A binder to this site on a Paenibacillus N-acetyltransferase faces a mixed chemical problem. Aromatic and aliphatic side chains lie beside charged groups and exposed loop backbone, and covering the greasy parts also strips water from their polar neighbours. The binder here is a nanobody, numbered sequentially along its chain, as is the target. All structures and effects below come from a structure prediction model, and real binding may differ.

Target sequence: MELHTADYRCAEVVARFFAKHIQASHDGISNLEFLCPDGAKAACRRQQVIIAAEEHKLVGALRFYRRKTSNSASLYQFALNERFRGNGVIVQMLRKIDVEYIEANCSTMSTFNAYYEKTGWQCVQESRGMYIWQYRIG

Starting nanobody: EVQLQASGGGLVQPGGSLRLSCAASGITKNIIAMSWYRQAPGKQREVVATISDSGRTNYQDSVEGRFTISRDMAKNTVYLQMNSLKPEDTAVYFCNALRFDEDPEEYWGQGTQVTVSS

Modelled complex:
């Protein structure tokens, strides 16, 4: 399995991968903006998608936004092929972003808060029904 | 794989009570959180209550004080005790589980109908 920063050549395949494998953003907690494939394509052209590939096949993708005023990024969405879940691929993709820290917004009602808590993210803010989780790379 | 089976719905008068159950089967080790959602006719599905494996609970404002989420770890079952029911609580209720084994995986159950009608 190889990890890379996607570029414009990956845009279409990444958009299809998110459309097929995105899990967490459909369910009344989801932000519909992240379901739109144009956002994922633009992120590839801006080098803001990490991909995981196995034998020339895309098996994971993680979309982020690199902030302009700090050495940090916002986590927007991730997806894994079902066969590759349980191998720590999400954490490996996060470490490829090469920033000091990453932040994720999560509804206080989401089961995914338990994931962030168990995987070493720190809750740094609660506001308007959202937690902001922070993951330090280094 | 995890399968979730929700039950306990029914017809009840305003002010009444119901207890929903959601039993998890299959590979239930490492379920780290469970929740209840509901979807009323013509409305979007919304989360009602969530419980983590540490016992932390969160509730939607409209049900806090009336609904209680709880979990029986030995039976891999989550419950929703619904008291002081209102017509606005009428919906199909769904359970959800998050399993974590180095990566997260989310599972959904079939819904159970709750109808609050005078």
């Amino acid at each position: 399995m190889e990890l890379h920063t996607a570029d414009y050549r990956c845009a279409e395949v990444v958009a299809r991968f998110f459309a097929k494998h995105i899990q967490a953003s459909h369910d009344g907690i989801s932000n519909l903006e992240f379901l739109c494939p144009d956002g994922a394509k633009a992120a590839c052209r801006r080098q803001q998608v990490i991909i995981a590939a196995e034998e020339h096949k895309l098996v994971g993708a993680l979309r982020f936004y690199r902030r302009k005023t700090s050495n940090s990024a916002s986590l927007y969405q991730f997806a894994l092929n079902e066969r590759f879940r349980g191998n720590g691929v999400i954490v490996q993709m996060l470490r490829k972003i090469d920033v000091e820290y990453i932040e994720a917004n999560c509804s206080t009602m989401s089961t995914f808060n338990a994931y962030y808590e168990k995987t070493g993210w720190q809750c740094v803010q609660e506001s308007r029904g959202m937690y902001i989780w922070q993951y330090r790379i280094g | 794989e995890v399968q979730l089976q929700a039950s306990g719905g029914g017809l009840v008068q305003p002010g009444g009570s119901l207890r929903l159950s959601c039993a998890a089967s299959g590979i239930t080790k490492n379920i780290i959180a469970m929740s209840w959602y509901r979807q009323a006719p013509g409305k979007q599905r919304e989360v009602v209550a969530t419980i983590s494996d540490s016992g932390r609970t969160n509730y939607q404002d409209s049900v806090e004080g009336r609904f209680t989420i709880s979990r029986d770890m030995a039976k891999n079952t989550v419950y929703l005790q619904m008291n002081s029911l209102k017509p606005e609580d009428t919906a199909v209720y769904f359970c959800n589980a998050l399993r974590f084994d180095e990566d997260p995986e989310e599972y959904w159950g079939q819904g159970t109908q709750v109808t609050v009608s005078s």

Each mutant is made from the parent, meaning the best design so far, and compared with it. Mutations are always in the binder.

## Mutant 1: positions 100 and 103

In CDR3, Phe100 goes to Arg and Asp103 to Phe. Phe100 rests on target Tyr115 and Thr119, while Asp103 hydrogen-bonds to the target backbone from Gly86 to Ile90. If both mutations are introduced, binding is predicted to improve, and this becomes the parent.

Arg100 keeps the same neighbours. Phe103 lies against target Phe78, Ala79, Arg85 and Ile90, and binder Glu102 takes over the backbone bonds. The gain may come from adding hydrophobic contact while keeping a carboxylate at that loop.

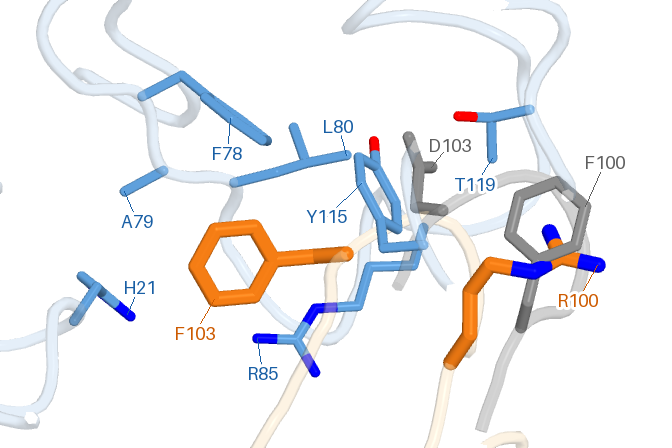
Asp103 to Phe and Phe100 to Arg, with old side chains gray, new ones orange, and target residues including Phe78, Arg85 and Tyr115 blue. In every panel, a dashed line is a polar contact in that particular model; the text counts only contacts that most of the models share.

## Mutant 2: positions 32 and 106

Ile32 to Leu alters a CDR1 contact with target Ala114, Tyr115 and Lys118. Glu106 to Asp shortens a CDR3 residue touching target Gln23 and Phe112. The pair is flagged for a large predicted loss of affinity. The nanobody cannot be placed reliably, so no contacts explain why such conservative changes cost so much.

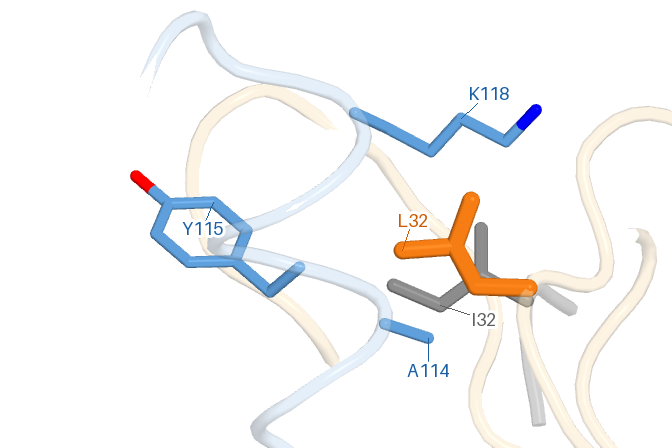
Ile32 to Leu beside target Ala114, Tyr115 and Lys118.

## Mutant 3: positions 32, 33, 103 and 104

Ile32 to Glu and Ala33 to Leu change CDR1 where it meets the target helix spanning Thr111 to Lys118. Phe103 to Ile and Pro104 to Tyr change the residues covering target Phe78. The predicted outcome is a large loss of binding. No dependable pose emerges, though added charge and bulk could disrupt close packing.

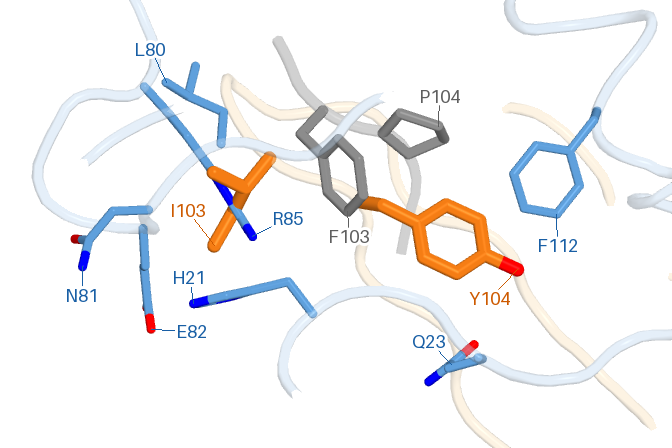
Phe103 to Ile and Pro104 to Tyr, overlaid on the parent's pose near target Leu80, Arg85 and Phe112.

## Mutant 4: positions 52, 98, 103 and 104

This mutant combines Ser52 to Asp, Leu98 to Phe, Phe103 to Val and Pro104 to Glu. Ser52 grazes target Ala114, while the others cover a patch including target Phe78, Thr111 and Phe112. With these changes, binding is expected to weaken greatly. The placement is uncertain, but burying Glu104 among aromatic rings is one plausible cost.

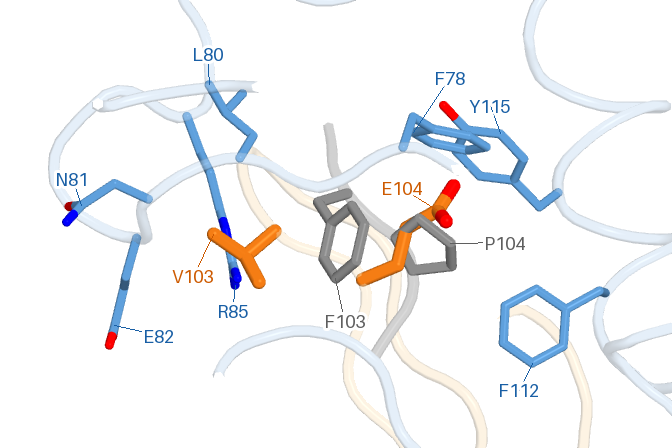
Pro104 to Glu and Phe103 to Val, overlaid on the parent's pose near target Phe78, Phe112 and Tyr115.

## Mutant 5: positions 58 and 102

Asn58 to Ile changes a CDR2 contact with target Met109, and Glu102 to Arg reverses the charge held against the target's Gly86 loop. The prediction flags a severe affinity loss, with no trustworthy pose. Backbone NH groups need hydrogen-bond acceptors, so arginine, a donor, probably cannot stand in for the carboxylate.

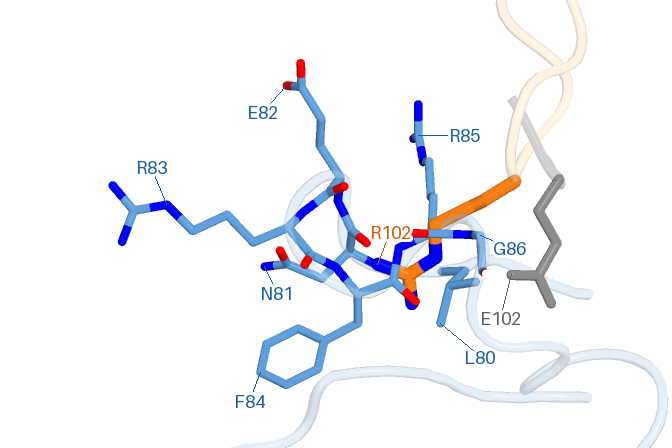
Glu102 to Arg, overlaid on the parent's pose near target Leu80, Arg85 and Gly86.

## Mutant 6: positions 50 and 100

Thr50 to Trp enlarges a CDR2 residue that touches target Thr111 and bonds to the Met109 backbone. Arg100 to Glu reverses the charge beside target Tyr115 and Thr119. The computed outcome is a gain in binding, and both mutations are carried forward.

Trp50 spreads over target Met109, Ser110, Thr111 and Asn113 and bonds to the Thr108 backbone, as binder Asn58 now does. An indole offers both a broad face and an NH donor, which may suit this loop. Glu100 keeps its neighbours and could also contribute.

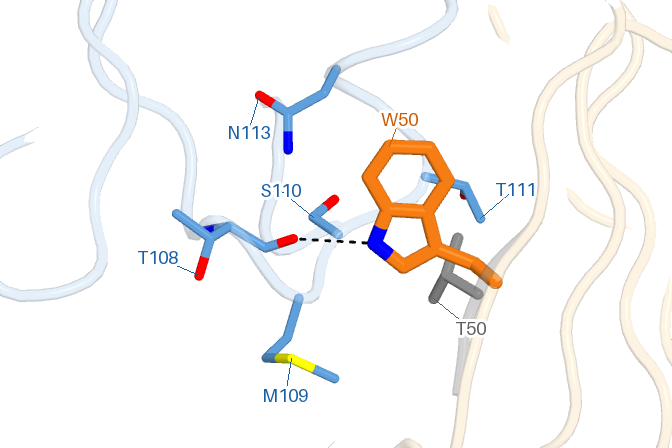
Thr50 to Trp against target Thr108, Met109, Thr111 and Asn113.

## Mutant 7: positions 98 and 103

Leu98 to Glu puts a charge where leucine meets target Thr111 and Phe112. Phe103 to Tyr adds a hydroxyl to the ring beside target Phe78 and Ile90. If both are introduced, predicted binding weakens sharply. There is no reliable pose to inspect, but desolvating Glu98 is a likely penalty.

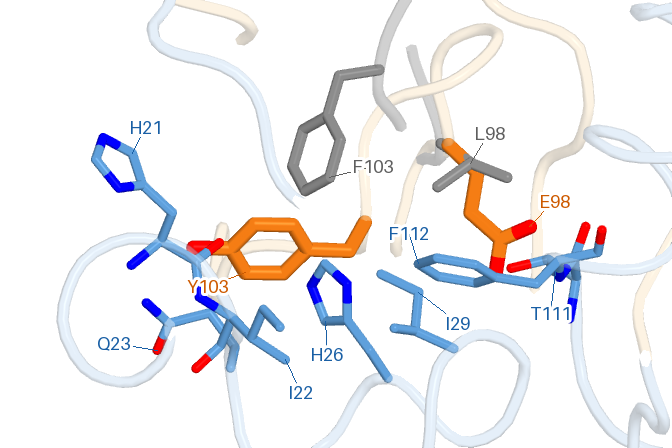
Phe103 to Tyr and Leu98 to Glu, overlaid on the parent's pose near target His21, Thr111 and Phe112.

## Mutant 8: positions 59 and 102

Tyr59 to Gln changes a residue that only brushes target Met109, and Glu102 to Asn shortens and neutralizes the partner of the target's Gly86 loop. This raises a flag for a large loss in modelled affinity.

Gln59 stays peripheral, while Asn102 keeps its backbone bond to target Gly86 but loses those from Asn87 to Ile90. Glutamate's reach and charge probably both matter, since this loop leads into a helix start, a favorable place for an anion.

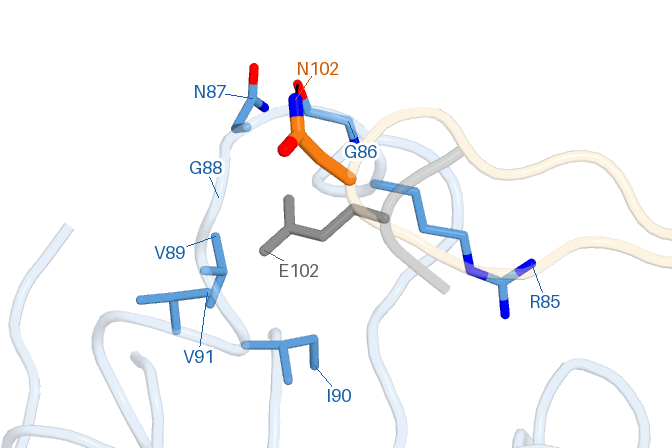
Glu102 to Asn beside target Arg85 through Val91.

## Mutant 9: positions 32 and 54

Ile32 to Leu, beside target Ala114, now comes with Ser54 to Asp, at a CDR2 residue that hydrogen-bonds to target Glu117. The expected outcome is a loss of binding.

Leu32 misses Ala114, Asp54 finds no stable partner, and binder Trp50 loses its bond to target Thr108. Altered branching at 32 and repulsion between Asp54 and Glu117 are both plausible causes.

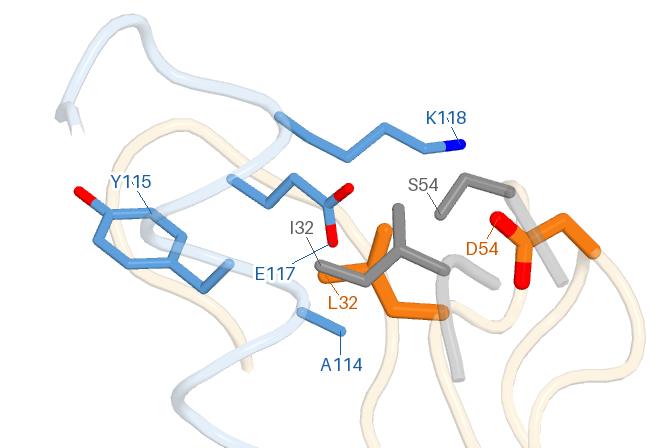
Ile32 to Leu and Ser54 to Asp near target Ala114, Glu117 and Lys118.

## Mutant 10: positions 50, 54, 98 and 103

Trp50 to Thr and Phe103 to Asp restore starting residues at contacts with target Met109 and Phe78, respectively. Ser54 to Asn and Leu98 to Glu alter the partners of target Glu117 and Phe112. Introduced together, they are predicted to weaken binding greatly, and the pose is unresolved. Glu98 is again a suspect, though never tested alone.

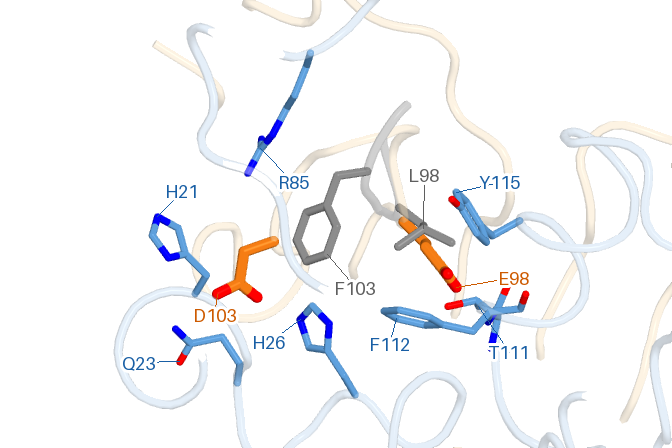
Phe103 to Asp and Leu98 to Glu, overlaid on the parent's pose near target Arg85, Thr111 and Phe112.

## Mutant 11: positions 100 and 103

Glu100 to Leu removes the charge beside target Tyr115 and Thr119, and Phe103 to Ile replaces the ring against target Phe78. The flag here is for little or no change in predicted affinity, and the parent stays.

Both residues keep their packing, with Leu100 adding target Lys118 and Ile103 adding target Leu80. Apparently neither an acid at 100 nor a ring at 103 is essential.

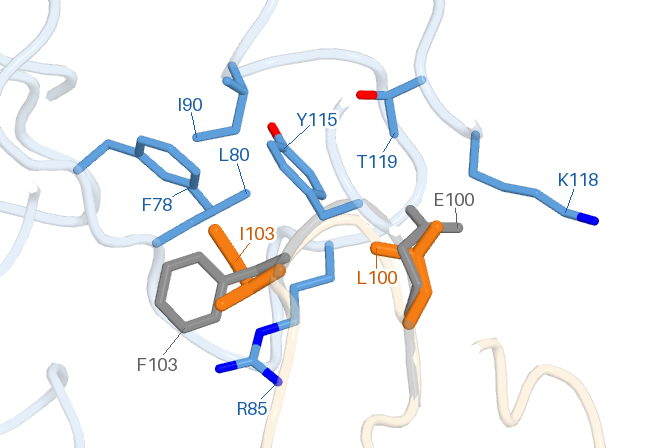
Phe103 to Ile and Glu100 to Leu among target Phe78, Leu80, Tyr115 and Lys118.

## Mutant 12: positions 35 and 50

Ser35 to Lys lengthens a residue just reaching target Thr111, and Trp50 to Val shrinks the cover over the target's Thr108 to Asn113 stretch. The modelled outcome is a loss of binding.

Lys35 forms a salt bridge with target Asp27, but Val50 retains only target Met109 and Thr111. Either the lost indole contacts or the cost of accommodating lysine may outweigh the new ion pair.

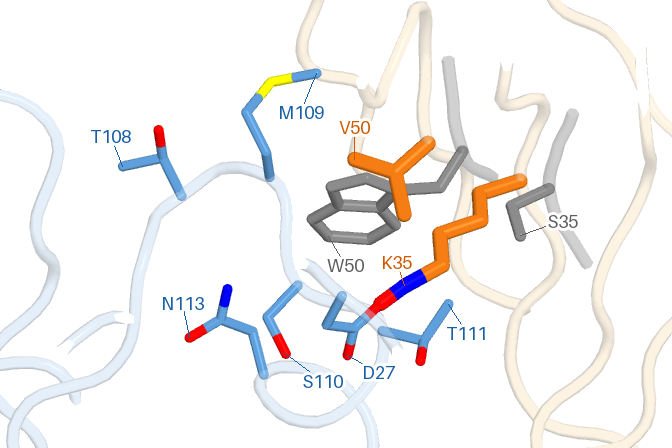
Trp50 to Val and Ser35 to Lys near target Asp27, Met109 and Thr111.

## Mutant 13: positions 53 and 103

Asp53 to Gln neutralizes a salt-bridge partner of target Lys118, and Phe103 to Arg replaces the ring touching target Phe78 and Arg85. With both in place, binding is expected to weaken greatly.

Gln53 still hydrogen-bonds to Lys118, but Arg103 makes only glancing contact with target His21 and Arg85. Repulsion from Arg85 may keep it from settling.

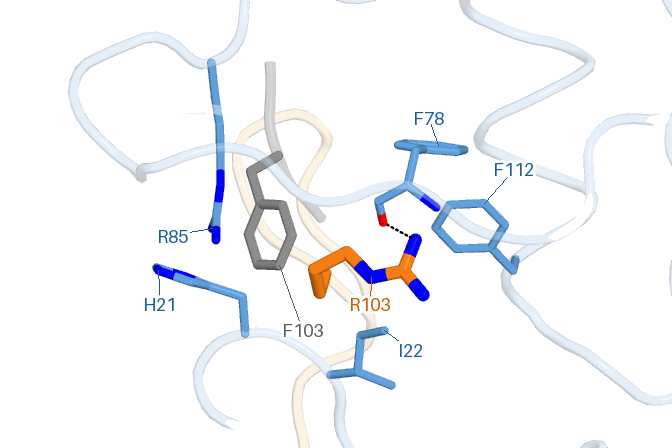
Phe103 to Arg near target His21, Phe78 and Arg85, with the parent overlaid on the mutant's pose.

## Mutant 14: positions 35, 53, 54 and 103

The mutations are Ser35 to Ala, Asp53 to Thr, Ser54 to Phe and Phe103 to Gln. In that order, the old residues graze target Thr111, pair with Lys118, bond to Glu117 and lie against Phe78. The prediction flags an affinity gain, making this the parent.

Gln103 hydrogen-bonds to the backbone of target His21 and Leu80, and Phe54 lies along target Glu117 and Lys118. Ala35 stays marginal and Thr53 disengages, while binder Glu100 takes up the Lys118 salt bridge. The new backbone bonds and packing plausibly help, but no single mutation can be credited.

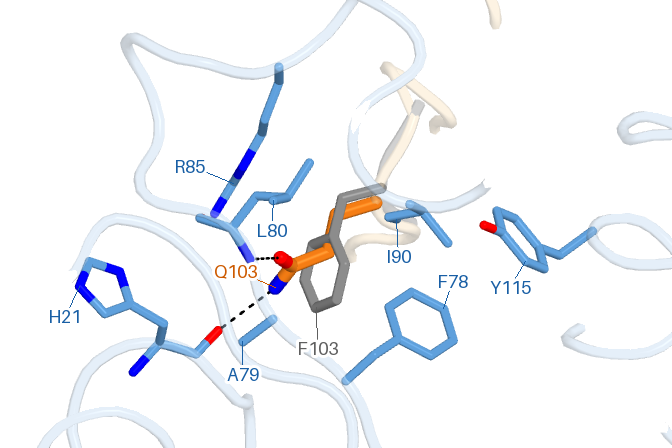
Phe103 to Gln among target His21, Ala79, Leu80 and Arg85.

## Mutant 15: positions 59 and 101

Tyr59 to Phe and Asp101 to Val alter residues that skim target Met109 and Arg85, respectively. The predicted outcome is no real change in binding, so the parent is kept. Val101 now leans on Arg85 and Phe59 remains marginal, consistent with tolerant positions at the rim.

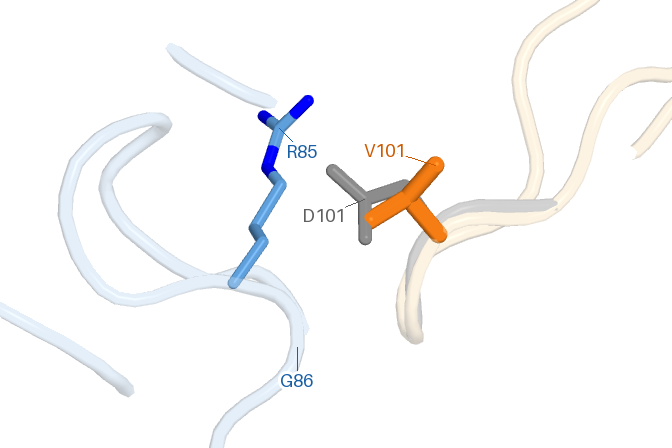
Asp101 to Val beside target Arg85 and Gly86.

## Mutant 16: positions 102 and 106

Glu102 to Asn, at the target's Gly86 loop, is paired with Glu106 to Tyr, at a contact with target Gln23 and Phe112. If these are introduced, computed binding falls steeply.

Asn102 makes none of the loop hydrogen bonds, and Tyr106 moves to target Ser25. Together with mutants 5 and 8, this suggests that Glu102 is an anchor.

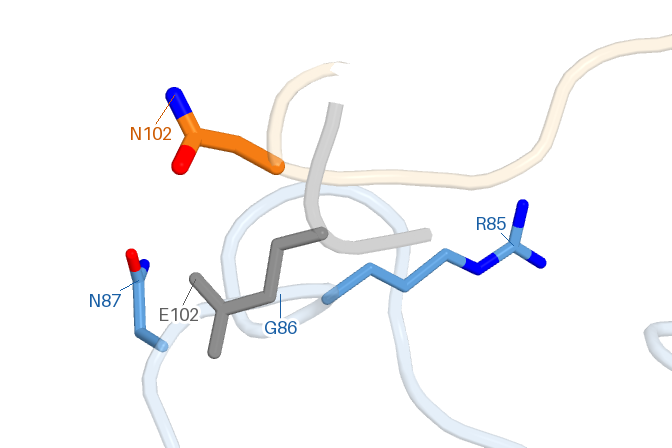
Glu102 to Asn near target Arg85, Gly86 and Asn87, with the parent overlaid on the mutant's pose.

## Mutant 17: positions 32 and 52

Ile32 to Gly removes the side chain against target Ala114, Tyr115 and Lys118, and Ser52 to Pro constrains CDR2 near Ala114. The pair is flagged for a large predicted affinity loss.

The nanobody shifts: Gly32 has no lasting contact, Pro52 ends up near target Cys36, and binder Trp50 and Asn58 lose their bonds to target Thr108. Lost packing or a distorted loop could be responsible.

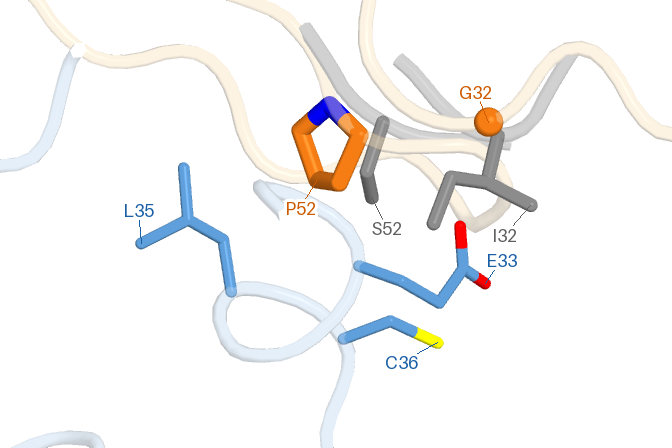
Ile32 to Gly and Ser52 to Pro with target Glu33, Leu35 and Cys36, the parent overlaid on the mutant's pose.

## Mutant 18: positions 50 and 54

Trp50 to Thr and Phe54 to Asn remove the rings over the target's Met109 loop and Glu117, respectively. The expected outcome is essentially unchanged binding, and the parent stays.

Thr50 touches only target Thr111, while Asn54 hydrogen-bonds to Glu117. The contacts do not fully explain this tolerance, although the new bond may offset some lost packing.

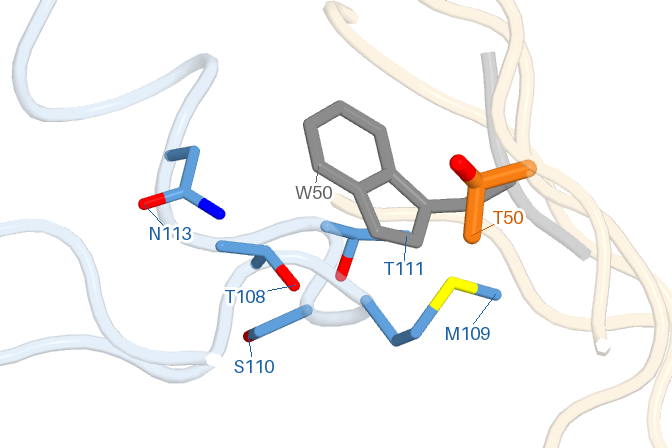
Trp50 to Thr beside target Thr108, Met109, Thr111 and Asn113.

## What this target wants

The best design is mutant 14, predicted to bind far better than the start. It carries Ser35 to Ala, Thr50 to Trp, Asp53 to Thr, Ser54 to Phe, Phe100 to Glu and Asp103 to Gln.

Final nanobody: EVQLQASGGGLVQPGGSLRLSCAASGITKNIIAMAWYRQAPGKQREVVAWISTFGRTNYQDSVEGRFTISRDMAKNTVYLQMNSLKPEDTAVYFCNALREDEQPEEYWGQGTQVTVSS

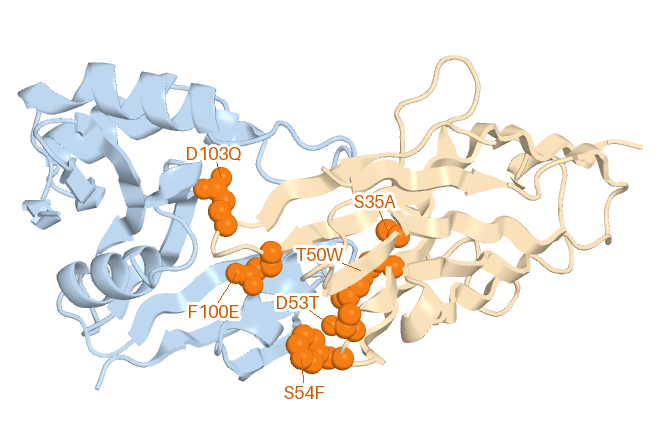
The final complex, with the target pale blue, the binder pale orange and side chains that differ from the start as orange spheres.

Because every mutant combines changes, preferences at single positions are inferences. The predictions most consistently favor glutamate at binder position 102, bonded to the target backbone from Gly86 to Ile90. They also favor keeping the nonpolar binder residues Ile32, Leu98 and Pro104 against the target helix that carries Phe112 and Tyr115.

Other binder positions allow more choice. Position 103 accepts hydrophobic packing by Phe or Ile, or backbone bonding by Gln. Trp50 and Phe54 give broad contact, yet Thr and Asn together serve about as well. Position 100 takes varied side chains, with Glu able to pair with target Lys118.

The predictions argue against shortening or reversing the acid at 102, putting charge at 32, 98 or 104, and placing like charges together, as with binder Arg103 near target Arg85 or binder Asp54 near target Glu117.